Designing a minibinder against a bacterial NERD domain-containing protein

The target is a bacterial NERD domain-containing protein, or possibly one domain of it: MDHFESIIATLLEAEGYWVRRSFKVNVTKEEKRQIGKHSIPRPEIDLLALHFSNNKVVALEAKSFLDSPGVKLAQLNEEHEVPQGRYKLFTSERYRKIVLSRLYQDLIACGMANSKTTISLGLAAGKVYQGKSEPIREFMEKRKWLFWSPEDIKQKVTSLADRGYENDPAIITAKILTR

The starting binder is: QSPAYRAVLNLFAGDPAQFEEAISLIRRLAEKYGIDEDDIMKLFVSDVRESPGSTLERTLRSLRRLVEQ

The predicted pose of the binder on its target:
């Protein structure tokens, strides 16, 4: 169980999202061939978040990065024809188009999407290299992709303390920290 | 009663109190957001059956959280 993902899921649900975790996209053999890697494992989306009010789905990468210097813009804005590395959906347009198209079909089948649903990317980052969140925000906003910076996450977690008690680790921790 | 309704009923076999709670929350969520309640029932069932690490209790807790916003 990824605890950072659980915190982000709680925050999303508090903002009116229905959230599914660790969704494996059912890419076909032909789609893997079109991606250019026959042996690539099924893509896995950390969090899929459906916003009921907007009928939008965000395919969200959620990483704390607390065991590292944090995410760098350079890691997100690289361009790779053949998908590689940790950020394939951000860095490989071919991979992204094929995977999100299949994801849409998977979500129709499970009832999480309809013919008017749109899918976009997102990143929730617990730590950003040298605190340089604004270049990453600009990069993500230009593409209409969701970005939750470490400061955004801090403010959202703090706000969980104002909710009524629930037996949820994020809510309990927020209430303890702000007593 | 729709196939989606029956699928929710089957998830709660042997616990009619939890079933009634789940249906009530689903209907409240449907009203809150103007969504067809059968679509939310399908989503709920799909999440419980297919989401890795998902349980009926966790999904119900998430549903309560969404309704009580």
């Amino acid at each position: 169980m990824d605890h950072f993902e659980s915190i982000i899921a709680t925050l999303l649900e508090a903002e009116g999202y229905w959230v599914r975790r660790s969704f494996k996209v059912n890419v076909t053999k032909e789609e893997k061939r079109q991606i250019g890697k026959h042996s690539i494992p099924r893509p896995e989306i950390d969090l899929l978040a459906l916003h009921f009010s907007n009928n939008k789905v965000v395919a969200l990468e959620a990483k704390s990065f607390l065991d590292s210097p944090g995410v760098k813009l350079a890691q997100l804005n690289e361009e790779h024809e053949v998908p590689q590395g940790r950020y394939k959906l951000f860095t490989s347009e071919r991979y992204r188009k094929i995977v999100l198209s299949r994801l849409y079909q998977d979500l129709i089948a499970c009832g999480m999407a309809n013919s008017k649903t749109t899918i976009s990317l997102g990143l929730a980052a617990g730590k950003v290299y040298q605190g340089k969140s604004e270049p990453i925000r600009e990069f993500m906003e230009k593409r209409k992709w969701l970005f939750w910076s470490p400061e955004d996450i801090k403010q959202k977690v703090t706000s969980l303390a104002d909710r009524g008690y629930e037996n949820d680790p994020a809510i309990i921790t927020a209430k303890i920290l702000t007593r | 009663q729709s196939p989606a309704y029956r699928a929710v009923l089957n998830l709660f076999a042997g616990d009619p109190a939890q079933f009634e709670e789940a249906i009530s929350l689903i209907r409240r969520l449907a009203e809150k957001y103007g969504i067809d309640e059968d679509d939310i029932m399908k989503l709920f069932v799909s999440d419980v059956r297919e989401s890795p690490g998902s349980t009926l209790e966790r999904t119900l807790r998430s549903l309560r959280r969404l309704v009580e916003q």

All structures and outcomes here are computed with a structural model, so they are plausible predictions that no measurement has confirmed.

What happens when the first step makes the mutation D47I in the binder's helix 3?

Result: The modelled interface holds about level, so the starting design remains the template, the best design so far. Aspartate hydrogen-bonds to target W18 and rests against target W18 and R20. Isoleucine cannot make that bond but still touches both residues, and new nonpolar contacts from binder L29 and I40 to target W18 may compensate.

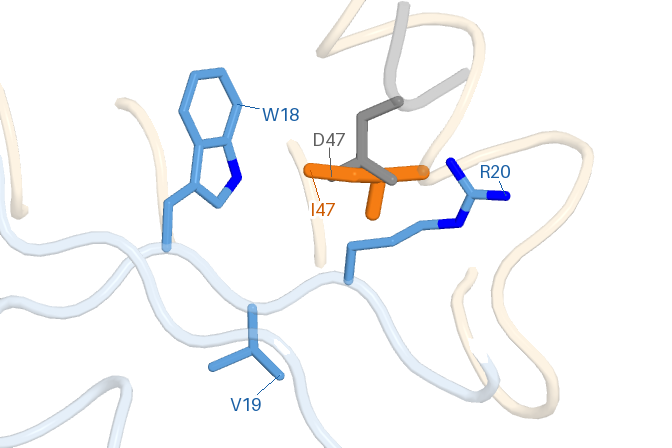
D47I with target W18, V19 and R20, showing the old side chain in gray, the new in orange and target residues in blue. Each close-up shows one of several predicted models, with close polar atoms joined by dashes; the text goes by what most predictions agree on, which may be fewer bonds.

How does the neighboring binder position respond to S46W?

Result: This is a much poorer predicted binder. Serine hydrogen-bonds to target R20 and touches target C110, whereas tryptophan only leans on the arginine. Binder L29 and L43 also lose target F52, which suggests that a large ring here disturbs the wider fit.

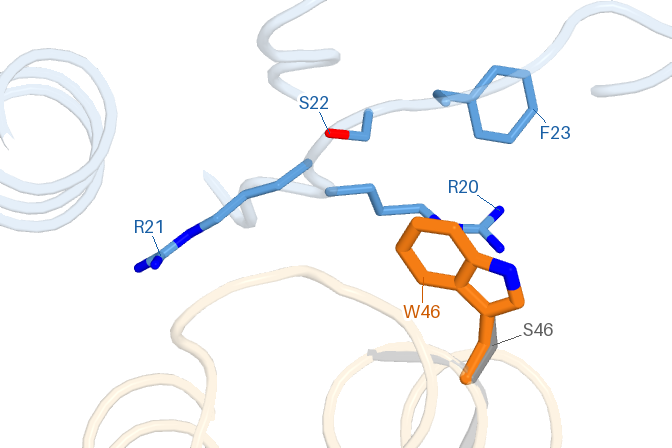
S46W with target R20, R21, S22 and F23, the old binder laid onto the new pose.

What if L43K and F44L in helix 3 come together with S51V in the following loop?

Result: The modelled interface deteriorates severely, and the binder can no longer be placed reliably. In the template, L43 lies against target W18, F52 and M112, F44 meets target W18, and S51 grazes target R20 and R21. Burying a charged lysine in that hydrophobic patch is a likely cost, though this step does not isolate it.

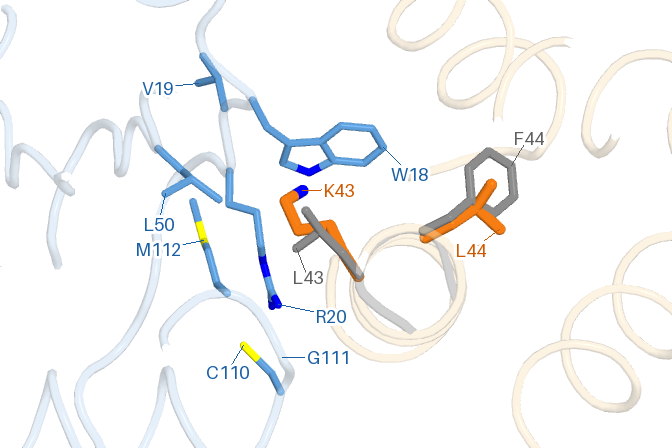
L43K and F44L laid onto the earlier pose, with target W18, V19, R20, L50, C110, G111 and M112.

What does a longer polar side chain do in helix 4, with S62Q?

Result: The modelled interface improves greatly, and this design becomes the template. Serine makes a hydrogen bond to target E13. Glutamine lies along target E13 and W18 and hydrogen-bonds to the backbone of target V19. Its extra reach probably lets the amide meet the target's strand while the rest of the side chain fills space.

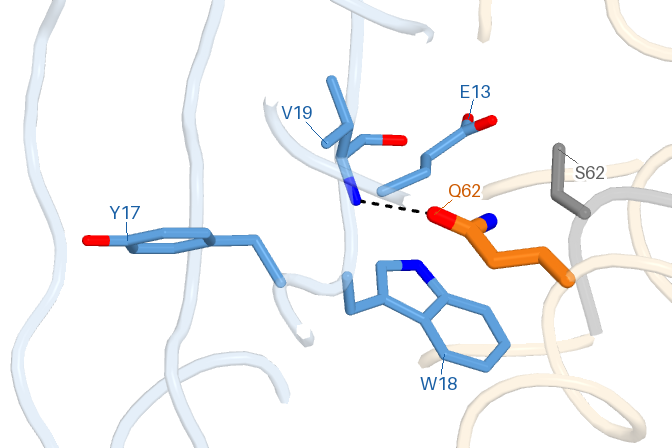
S62Q with target E13, Y17, W18 and V19.

With Q62 in place, what comes of F44A and E50H in helix 3 plus R58K in helix 4?

Result: A far poorer predicted binder emerges. Alanine still touches target W18, histidine skims target R20 as glutamate does, and lysine retains the salt bridge to target E13. These contacts do not explain the decline, and no single mutation can be blamed.

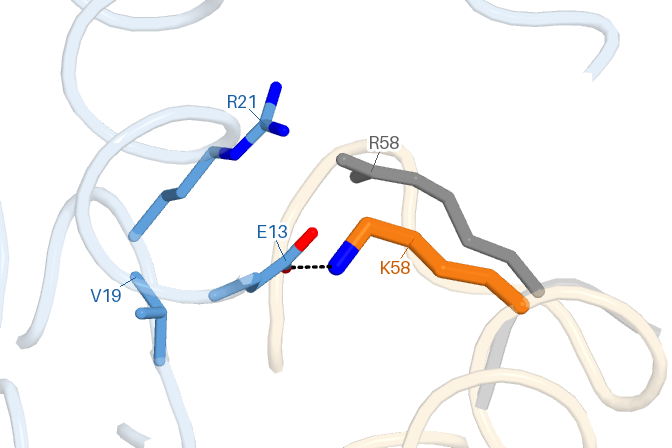
R58K with target E13, V19 and R21.

And if helix 4 takes a larger hydrophobic residue, through L63W?

Result: The modelled interface deteriorates sharply. Both leucine and tryptophan contact target W18, but binder L29 parts from target F52, binder F44 from target W18, and binder L43 loses its backbone hydrogen bond with target C110. The added bulk may shift the binder, at a cost that new contacts elsewhere do not repay.

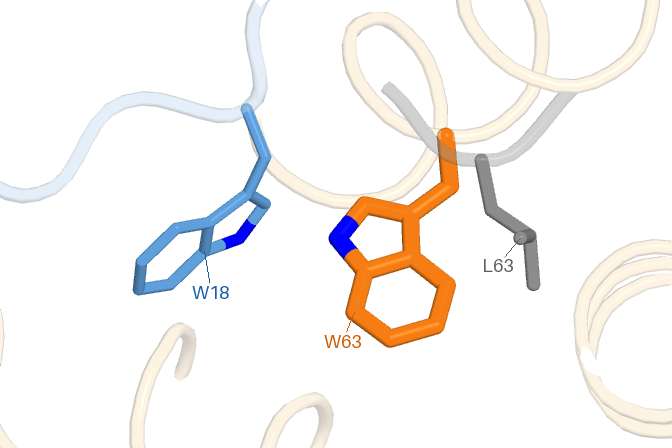
L63W beside target W18.

What follows from D47T in helix 3, S51D in the next loop and Q69A at the binder's C-terminus?

Result: This is a better predicted binder, and all three mutations enter the template. Threonine preserves the hydrogen bond to target W18 and the contacts with target W18 and R20. Where S51 only brushes target R20 and R21, aspartate settles against both, forming a salt bridge with R21 and a hydrogen bond to its backbone. Alanine gives up glutamine's faint contacts, while binder S46 gains a hydrogen bond to the backbone of target C110. An acid beside two arginines is an appealing explanation, but the credit belongs to the group.

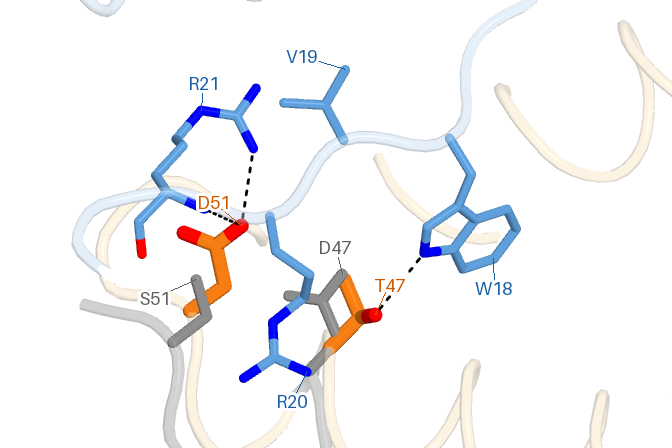
D47T and S51D with target W18, V19, R20 and R21.

How much does the ring at binder position 33 matter, when Y33S removes it from helix 2?

Result: Predicted binding is about the same, and the template keeps tyrosine. The ring contacts target F52 and S53, while serine reaches only F52. The ring appears dispensable in this setting.

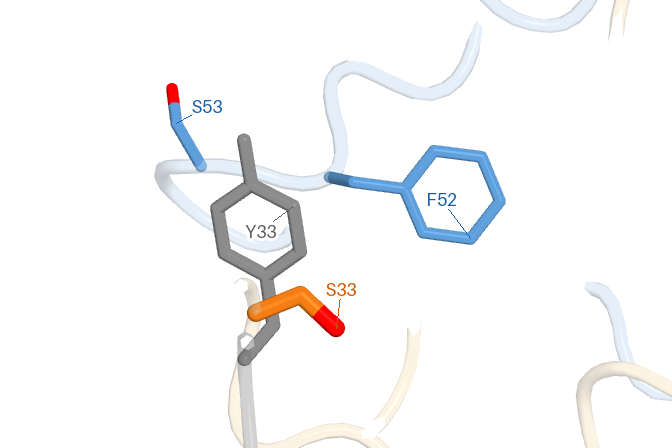
Y33S with target F52 and S53.

What about D15S, in a loop early in the binder?

Result: The design is a much poorer predicted binder. Neither side chain has a lasting contact with the target, and the only addition is binder P52 against target S22, so the contacts leave this unexplained. Aspartates often stabilize turns, and an effect on the binder's own fold is conceivable.

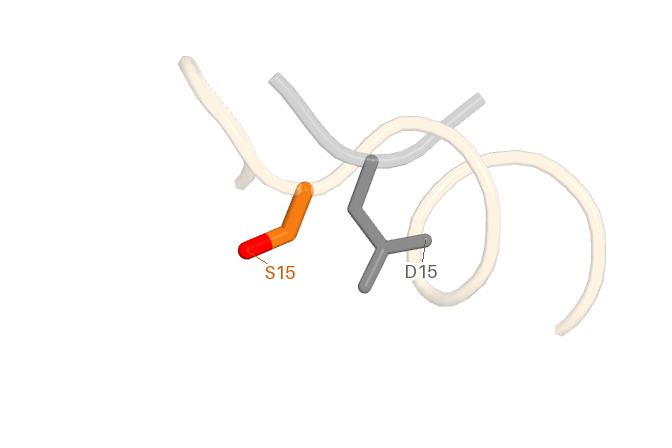
D15S, with no target residue close enough to draw.

How does the template respond to L43D in helix 3 with L63D and L66F in helix 4?

Result: The modelled interface deteriorates drastically, leaving no dependable binding arrangement. All three template leucines touch target W18, and L43 and L66 also touch target F52. Carboxylates are costly to pull out of water, so two aspartates probably suit this surface badly, although the larger phenylalanine may contribute.

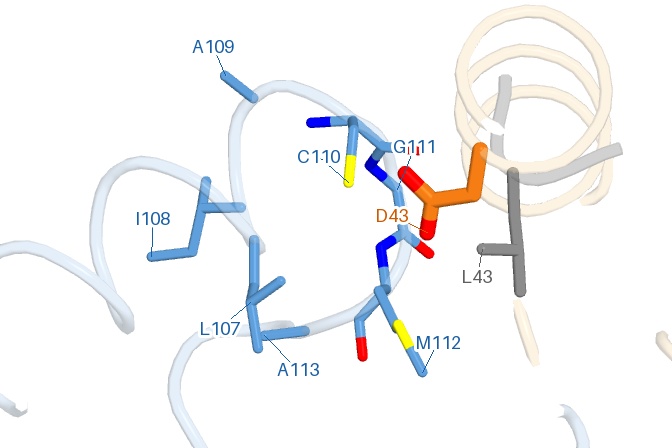
L43D laid onto the earlier pose, with target L107, I108, A109, C110, G111, M112 and A113.

Back in the binder's early loop, what does G14D do?

Result: The modelled interface is essentially unchanged, and the mutation is not kept. Neither glycine nor aspartate engages the target consistently, and no other contacts change. Neighboring positions away from the interface can thus respond very differently.

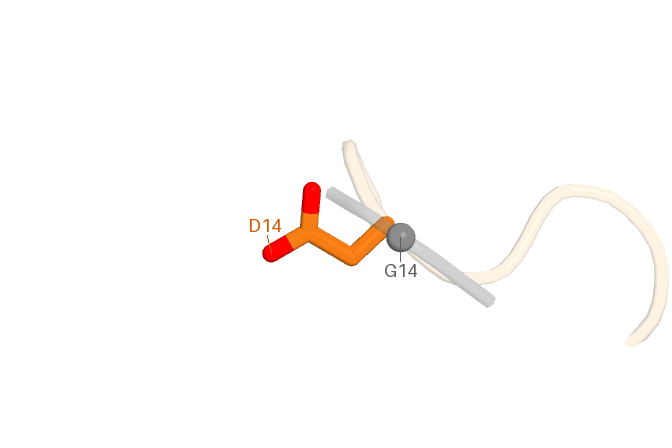
G14D, with no target residue near enough to show.

Where does a step combining K42E and E50F in helix 3 with R65M in helix 4 lead?

Result: It yields a far poorer predicted binder. Methionine avoids R65's closeness to the like-charged target R163 and nestles among target T10, E13, A14, R163 and I171, but forfeits a salt bridge to target E166. Phenylalanine loses E50's salt bridge to target R20, and glutamate loses K42's light contact around target C110. Binder L43's backbone bond to target C110 also goes. Together, these losses seem to outweigh the new contacts.

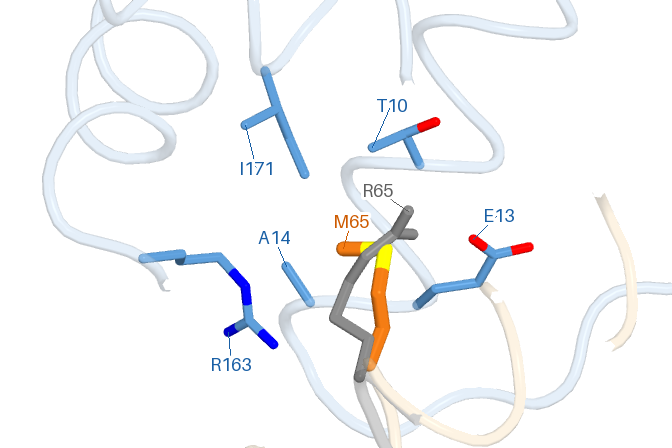
R65M with target T10, E13, A14, R163 and I171, the old binder laid onto the new pose.

What if Y33S returns, now with I35V in the adjoining loop and I40V in helix 3?

Result: The modelled interface deteriorates markedly. Binder Y33 and I35 both rest on target F52, but serine hardly reaches it and valine lets go. Position 40 has no stable target contact either way. Binder L29 loses target F52 as well. Since Y33S alone is tolerated, the valines or the combined trimming probably undermine this cluster.

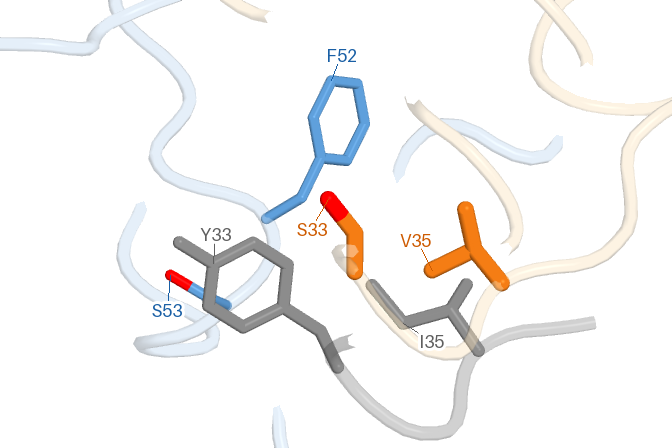
Y33S and I35V with target F52 and S53.

How do L43N and T47D in helix 3 fare alongside P52E in the next loop?

Result: The variant is a poorer predicted binder. Asparagine keeps target W18 and M112 and hydrogen-bonds to target R20, but lacks leucine's contacts with target F52 and G111 and its backbone bond to target C110. D47 retains the hydrogen bond to target W18 and adds a salt bridge to target R20. Binder P52, only marginally in contact, gives way to a glutamate near target E44. Charge repulsion and reduced hydrophobic contact could both contribute.

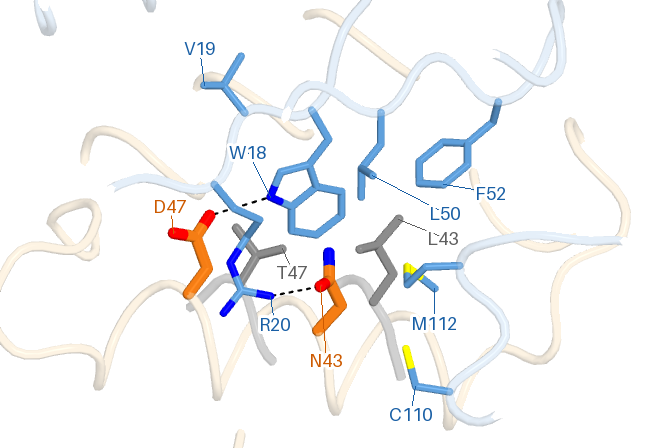
L43N and T47D with target W18, V19, R20, L50, F52, C110 and M112.

Further along that binder loop, what is the effect of S54A?

Result: The modelled interface neither improves nor deteriorates appreciably, and the template stands. Alanine loses serine's hydrogen bond to target R21. That bond may be worth little because binder D51 already engages the same arginine.

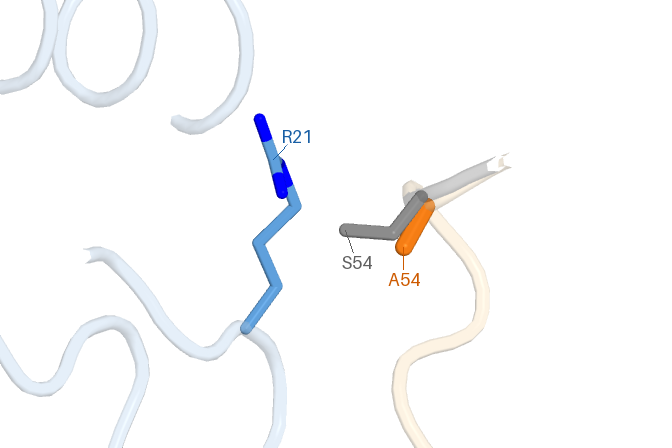
S54A beside target R21.

And one binder residue earlier, with G53Q?

Result: There is a large deterioration in the modelled interface. Glutamine lies against target R21, which glycine scarcely meets. Meanwhile binder Q62 exchanges its hydrogen bonds to the backbone of target E13 and Y17 for one to target V19, and binder L43 loses target G111. Glycine may permit a loop shape that glutamine strains, with effects that spread to the flanking helices.

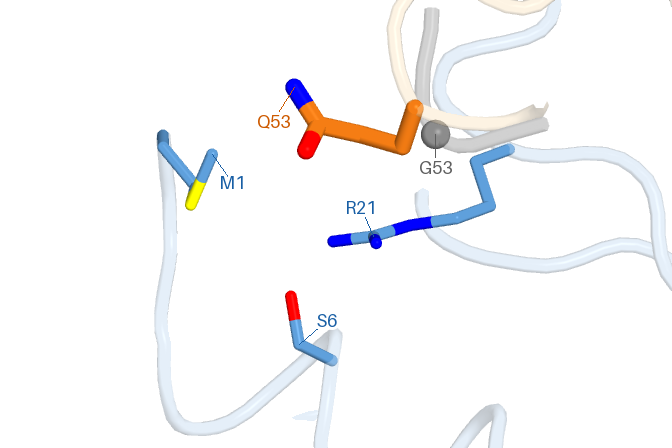
G53Q with target M1, S6 and R21.

What happens with L29I in helix 2 plus F44M and E50R in helix 3?

Result: This step gives a much poorer predicted binder. Isoleucine maintains contact with target F52, and methionine, like phenylalanine, only skirts target W18. The clearest change is at binder position 50, where a salt bridge to target R20 is replaced by a positive charge near it. That reversal is a plausible cause, though it is not tested alone.

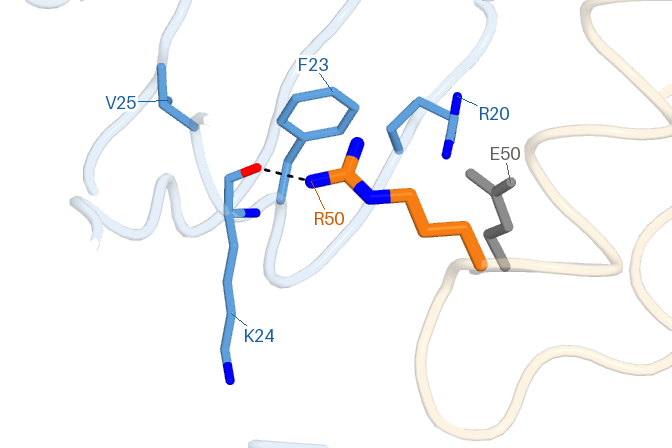
E50R with target R20, F23, K24 and V25.

The best design overall is the template from the seventh step, carrying D47T, S51D, S62Q and Q69A. It is a far better predicted binder than the start, and its interface is modelled with confidence.

Its sequence is: QSPAYRAVLNLFAGDPAQFEEAISLIRRLAEKYGIDEDDIMKLFVSTVREDPGSTLERTLRQLRRLVEA

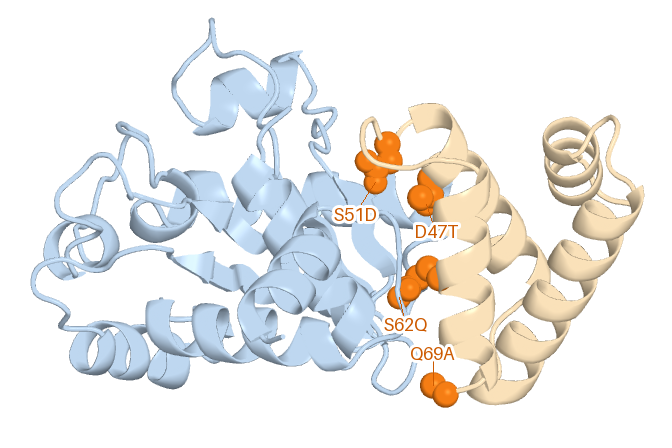
The final complex, with the target pale blue, the binder pale orange and side chains that differ from the start as orange spheres.

So what does this target want from a binder? The predictions favor hydrophobic cover for target W18 and F52, supplied by binder L43, L63 and L66 and flanked by L29 and I35. They favor glutamine at binder position 62, within reach of the target's backbone, and this is the only gain traced to a single mutation. Facing target R20 and R21, they favor a small polar residue at binder position 46 and acids at 50 and 51, although the evidence for the acids comes from combined mutations. Binder position 47 accepts aspartate, isoleucine or threonine, and the ring of Y33 and hydroxyl of S54 can each be spared individually.

The predictions argue against tryptophan at binder position 46 or 63, and for retaining G53 and D15 despite their having little or no target contact. With less certainty about individual causes, they also disfavor charged or polar replacements for the binder's central leucines, trimming several side chains around target F52 at once, and giving up the salt bridges that border the hydrophobic patch.